# Mutating a minibinder against a STAS domain-containing protein

The target is a STAS domain-containing protein from Desulfovibrionaceae.

Target sequence: MGTHDLLQDSAGVTLRLDGDWTIQDASALREVLLDALSRNNELRVDISGVTSTDLSMFELLHAACQSAARDSKKFVRTGKVSEAVSKAAVLSGFVDHVPFRDFWKNEECHVQDDHDRG

Starting binder: QLFITLESLPEGSFLDAIANKFKSMSIEELKKNLESIKYVKKNFKSEVKFLKENGKEKTKRYKDLKKYIKEFKKLIKKLQ

The predicted pose of the binder on its target:
Amino acid sequence: MGTHDLLQDSAGVTLRLDGDWTIQDASALREVLLDALSRNNELRVDISGVTSTDLSMFELLHAACQSAARDSKKFVRTGKVSEAVSKAAVLSGFVDHVPFRDFWKNEECHVQDDHDRG
Amino acid sequence: QLFITLESLPEGSFLDAIANKFKSMSIEELKKNLESIKYVKKNFKSEVKFLKENGKEKTKRYKDLKKYIKEFKKLIKKLQ
């Protein structure tokens, strides 16, 4: 079972996730993300403490990127990602899709900033 | 199509995007992605079990997952 903290410091507000975040925890993670984004226009997400995950966490983070972009909120990842979680992100395929791709690379969510190459 | 927000989950889903990604791949690309295909199928199976245990068998998501698991089983068999 995973735990979370919402931390405020001079750099801003950080949502820190620790432990296991799988399909069993998906409803709780959705509500945590909704609450954090509803209260903050800028949010850093630290998943360096996540030890186990599955597809559900990546789907929720991708959806959070889109929710943040819709509302013109900043939603970025911070901290190092464990080897196990990094491999899972690659295997899930989400690293290949905006806005998750950019969130994963420590960039701002780009869904609203789609630059046409025409 | 791929614009799914936190508010619209689980009713909206990325399942179609994930599953259909492999349909556009060549045989060579599919072989390189075999570990990913297995990983995704494993996760779909775990979610089907979770949904069944929580009485969600009549949802669109459950039905879509069952369909994609069947497709992924056939694909894996063909690639091995």

All structures and changes in binding described here are computed predictions, not measurements.

## Step 1: I37P/N43Q

What does I37P/N43Q, in the binder's second helix, do to the starting design?

The pair is predicted to be severely damaging. N43 lies against target D54 and L55 and hydrogen-bonds to the L55 backbone, whereas the longer glutamine keeps only the L55 packing. Position 37 makes no lasting contact either way, but proline may distort the helix, so either mutation could be responsible.

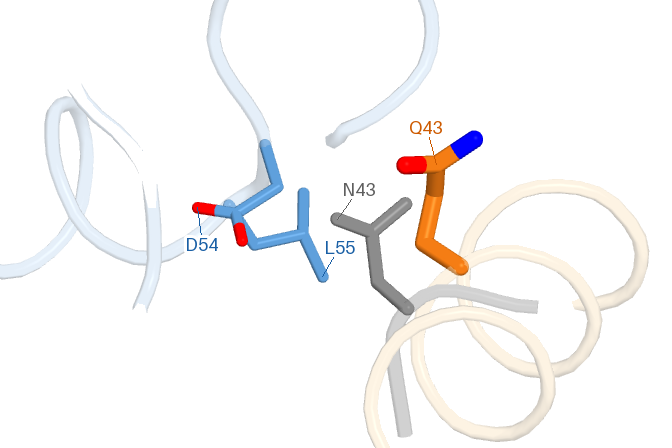
N43Q beside target D54 and L55, with the old side chain gray, the new one orange and target residues blue. Dashes in these pictures mark polar contacts in a single prediction; the text goes by what most predictions agree on, which may be fewer bonds.

## Step 2: E7W/F50L

How does the binder fare with E7W in its opening loop and F50L in helix 2?

Computed binding goes down. E7 hydrogen-bonds to target R30 and S67, while tryptophan lies against I23, S56, E59 and L60 in a shifted pose. Binder L6 loses target L33, L34 and A64, and L50 keeps target I23 but loses Q24. The new packing apparently fails to repay these losses.

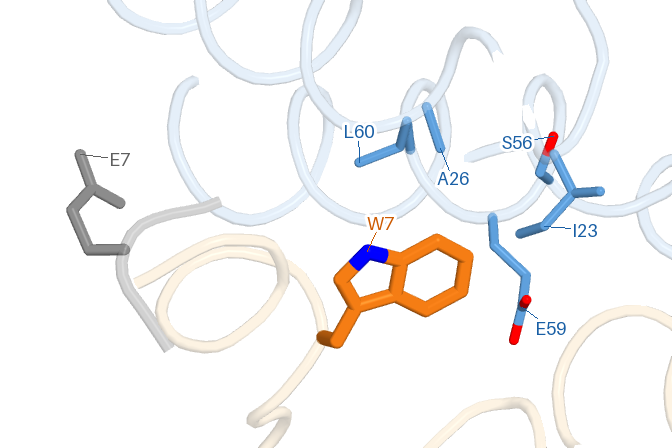
E7W with target I23, A26, S56, E59 and L60, the old binder overlaid on the new pose.

## Step 3: I4S

What happens when I4S puts a small polar residue in the loop?

The mutation is predicted to be damaging. The backbone of I4 hydrogen-bonds to target Q66, but serine holds no consistent contact. Farther away, binder S36 loses its hydrogen bond to the target's L91 backbone.

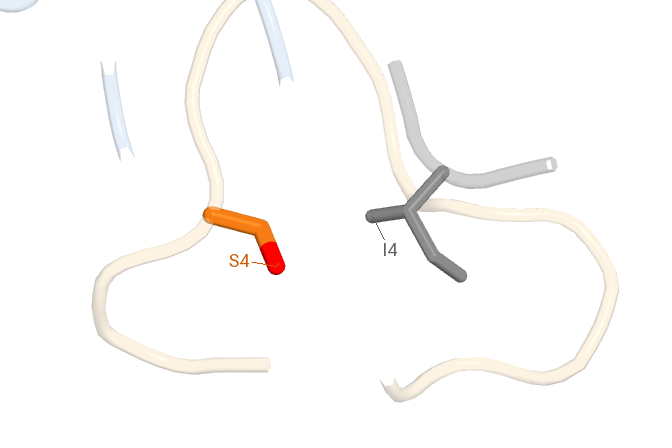
I4S, with the old binder overlaid on the new pose.

## Step 4: I4L

And if position 4 stays hydrophobic, as in I4L?

Computed binding again goes down. Leucine only grazes target A63 and Q66, and the backbone hydrogen bond is gone. Isoleucine's branching near the backbone may help shape this version of the loop.

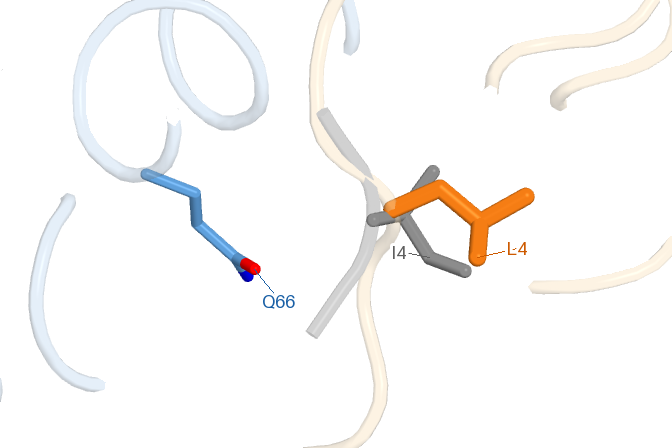
I4L beside target Q66.

## Step 5: L6Q/F50L

What follows from pairing L6Q in the loop with F50L?

This combination is predicted to be damaging. L6 nestles among target L33, L34, A63, A64 and S67, with backbone hydrogen bonds to R30 and S67. Glutamine keeps none of this, and the binder shifts. A polar amide probably suits that largely nonpolar patch poorly, although F50L again gives up target Q24 and may share the blame.

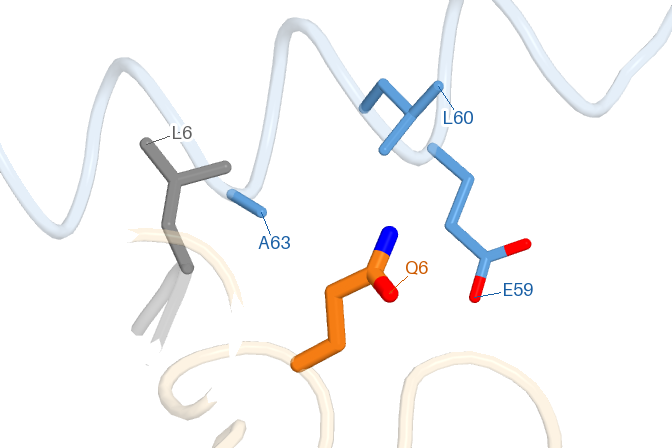
L6Q with target E59, L60 and A63, the old binder superposed on the new pose.

## Step 6: T5K/E47A

What comes of adding a positive charge to the loop and removing a negative one from helix 2, through T5K/E47A?

Computed binding goes down sharply. T5 rests on target S67, whereas lysine sits against R70, where like charges may repel. Alanine loses the contact that E47 makes with target I23, and binder E7 loses its hydrogen bond to S67. The two mutations' costs cannot be separated.

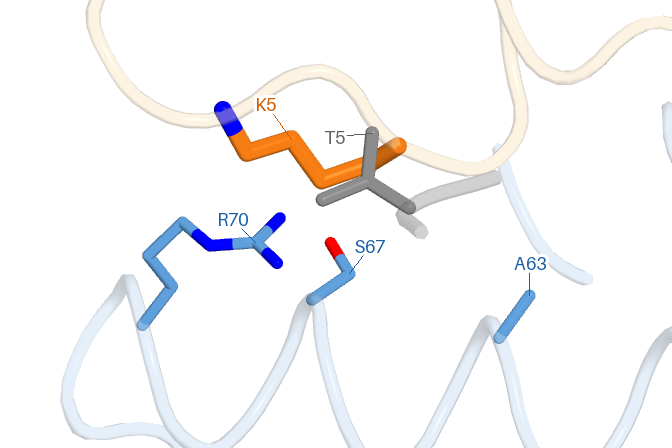
T5K near target A63, S67 and R70.

## Step 7: F14R

How does helix 1 respond to F14R?

Arginine is predicted to be damaging. F14 packs against target E59, H62 and F94, and its backbone hydrogen-bonds to E59. Arginine retains H62 and F94 and hydrogen-bonds to H62, but loses E59 despite their opposite charges. A nonpolar ring seems to fit this surface better.

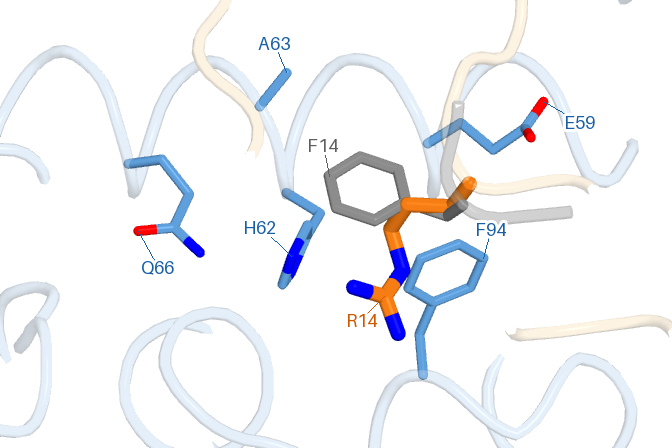
F14R among target E59, H62, A63, Q66 and F94.

## Step 8: F3M

What is the effect of F3M, which trades a ring in the loop for a flexible chain?

Computed binding goes up, and this variant replaces the starting design as the current lead. F3 leans on target Q66 and R70, while methionine finds no regular partner. The contacts do not explain the gain.

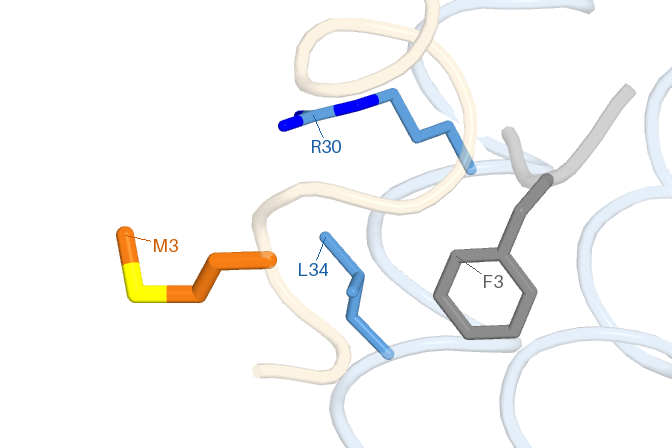
F3M with target R30 and L34, the old binder overlaid on the new pose.

## Step 9: L6A/F14T

How does the current lead handle the smaller side chains of L6A/F14T?

They are predicted to be strongly damaging. In the lead's model, L6 touches target A63, and F14 touches E59, H62 and A63. After mutation the pose moves, with alanine merely brushing target A26, S27 and L60 and threonine keeping only E59. Lost hydrophobic bulk at either position is a plausible cause.

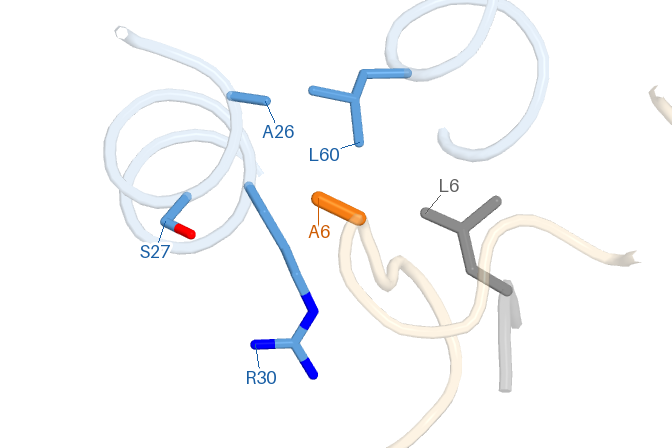
L6A with target A26, S27, R30 and L60, the old binder superposed on the new pose.

## Step 10: L2F/L9Y

What if two loop leucines become aromatic, in L2F/L9Y?

The pair is predicted to be advantageous and joins F3M in the current lead. L9 has no persistent contact in the preceding lead, but tyrosine reaches target A26, R30, E59 and L60. Position 2 goes from no regular contact to a glancing one with target Q66. Tyrosine's broad ring is thus the likelier contributor, though this step does not isolate it.

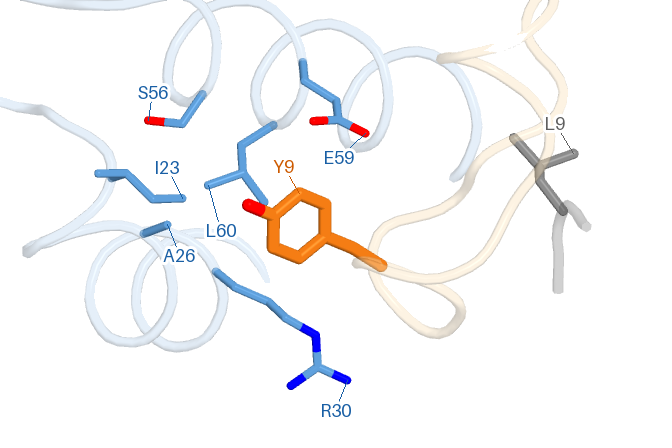
L9Y with target I23, A26, R30, S56, E59 and L60, the old binder overlaid on the new pose.

## Step 11: Q1S/I4S

How does I4S behave in this loop, accompanied by Q1S?

Computed binding goes up, and both serines are carried forward. Position 1 has no stable contact before or after. I4 packs against target E59 and A63, while serine only skims A63 and Q66. Binder K21 trades a salt bridge with target D96 for a hydrogen bond to the G93 backbone.

These contacts offer no clear explanation. The contrast with step 3 could reflect Q1S or the altered loop, so a mutation's result in one design need not transfer to another.

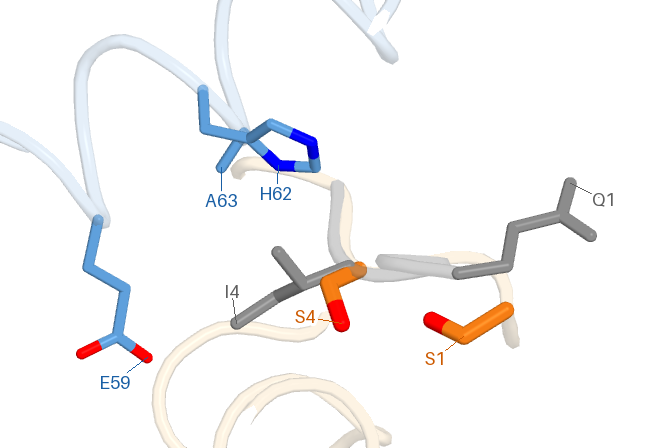
Q1S and I4S with target E59, H62 and A63.

## Step 12: Y9H

What does a smaller ring do at position 9, in Y9H?

Histidine is predicted to be severely damaging. Y9 lies across target R30, E59 and L60, whereas histidine hardly reaches R30. Binder E7 also loses its backbone hydrogen bond to R30. This single mutation suggests that tyrosine's larger surface both covers the site and steadies the neighboring loop.

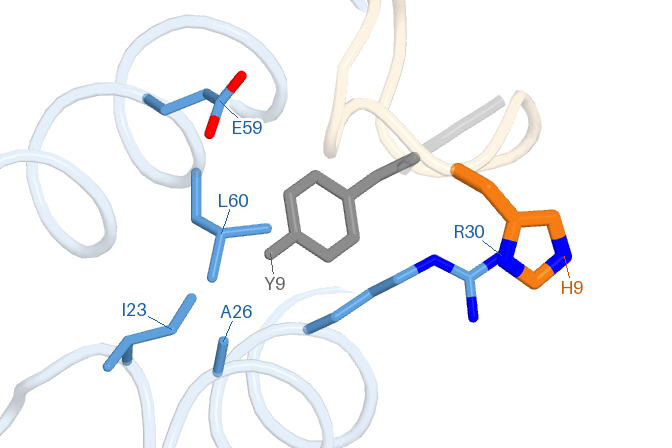
Y9H among target I23, A26, R30, E59 and L60.

## Step 13: I37L/E53K

How does I37L/E53K in helix 2 compare with the current lead?

It is predicted to be tolerated, with about the same binding, and is not adopted. Neither position engages the target before or after, which probably explains why even a charge reversal matters little.

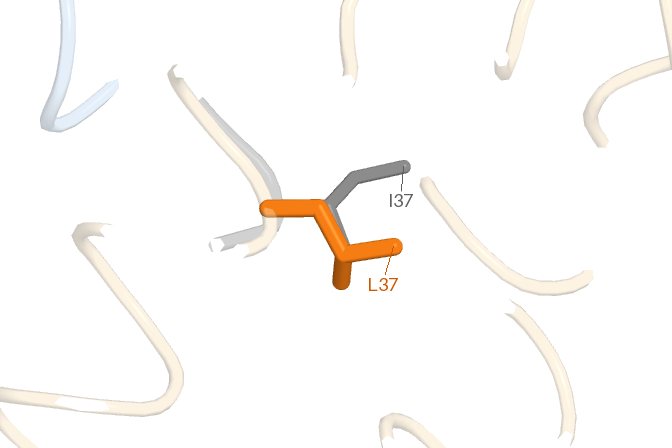
I37L, with no target residue near enough to show.

## Step 14: I37L/S46K

What if I37L comes with S46K, also in helix 2?

Computed binding holds about level, and the current lead stays. S46 has no regular partner, while lysine touches target I23 and forms a salt bridge with D54. L37 remains uninvolved, and binder K21 loses its bond to target G93, as it also does in step 13. The salt bridge may only just repay the cost of drawing its charges away from water.

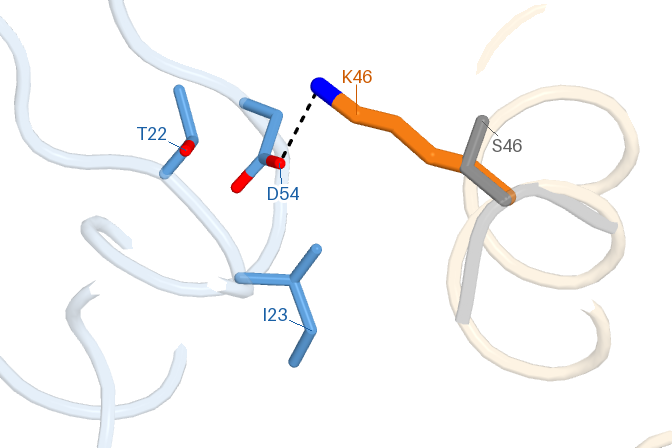
S46K beside target T22, I23 and D54.

## Step 15: Y39M/E47N

What results from Y39M/E47N in the same helix?

Computed binding goes down steeply. Methionine touches the same target residues as Y39, namely L55, A88, L91 and S92. Asparagine keeps target I23 and removes the charge that E47 holds near target E59, while binder F14 loses E59 and gains H97. The contacts explain so large a drop poorly, though methionine may fill the site less snugly than a ring.

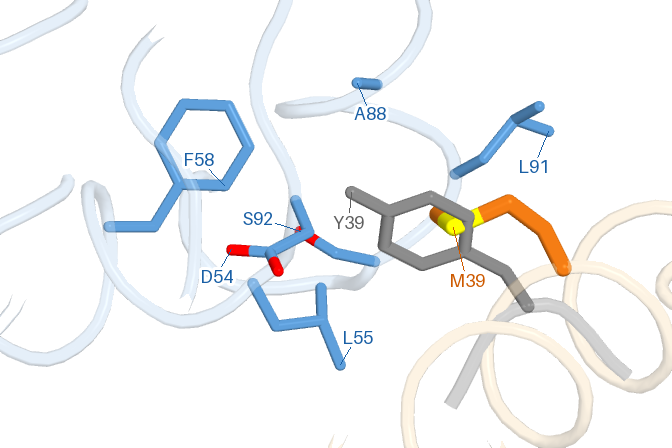
Y39M among target D54, L55, F58, A88, L91 and S92.

## Step 16: F14Y/V40Q

What happens when F14Y/V40Q adds polar groups to helices 1 and 2?

The pair is predicted to be highly damaging. Tyrosine keeps F14's contacts with target E59 and F94 but loses L55. V40 lightly touches target L55 and L91, whereas glutamine hydrogen-bonds to the S92 backbone. Binder F44 also loses L55, suggesting that the new bond cannot offset disturbed hydrophobic packing, whichever mutation causes it.

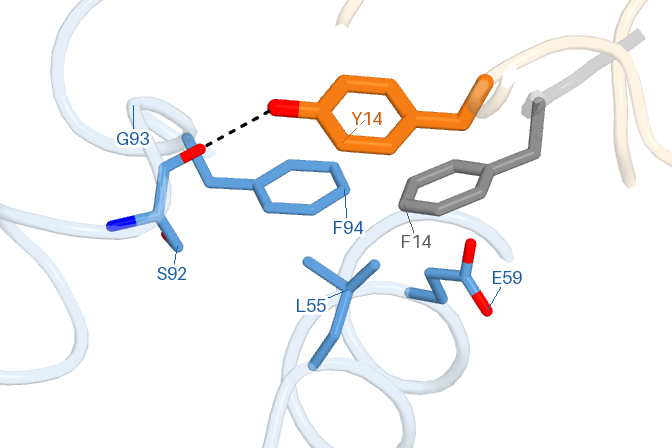
F14Y with target L55, E59, S92, G93 and F94.

## What this target wants from a binder

The best design overall carries Q1S/L2F/F3M/I4S/L9Y. It is predicted to bind far better than the start, and its interface is modelled with confidence.

Final binder: SFMSTLESYPEGSFLDAIANKFKSMSIEELKKNLESIKYVKKNFKSEVKFLKENGKEKTKRYKDLKKYIKEFKKLIKKLQ

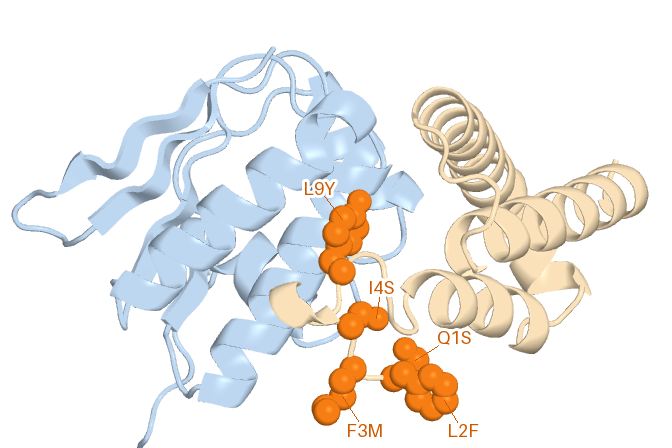
The final complex, with the target pale blue, the binder pale orange and the mutated side chains as orange spheres.

In the binder's loop, the predictions favor leucine at position 6 for the target's L33, L34, A63 and A64 patch, glutamate at 7 for target S67 and R70, and tyrosine at 9 across target R30, E59 and L60. Positions 1 to 4 affect the outcome without firm final contacts, so changes there are best judged in context.

In the helices, they favor phenylalanine at 14 against target L55, E59 and F94, with binder Y39, N43 and F44 gathered around L55 and N43 bonding to its backbone. Binder E47 and F50 cover target I23. Support is most direct for Y9 and F14, each of which is mutated alone.

The predictions argue against smaller or more polar residues at binder positions 6, 9 and 14. Less certainly, they disfavor proline within helix 2 and positive charge beside target R70. They favor preserving the existing packing over trading it for a new hydrogen bond.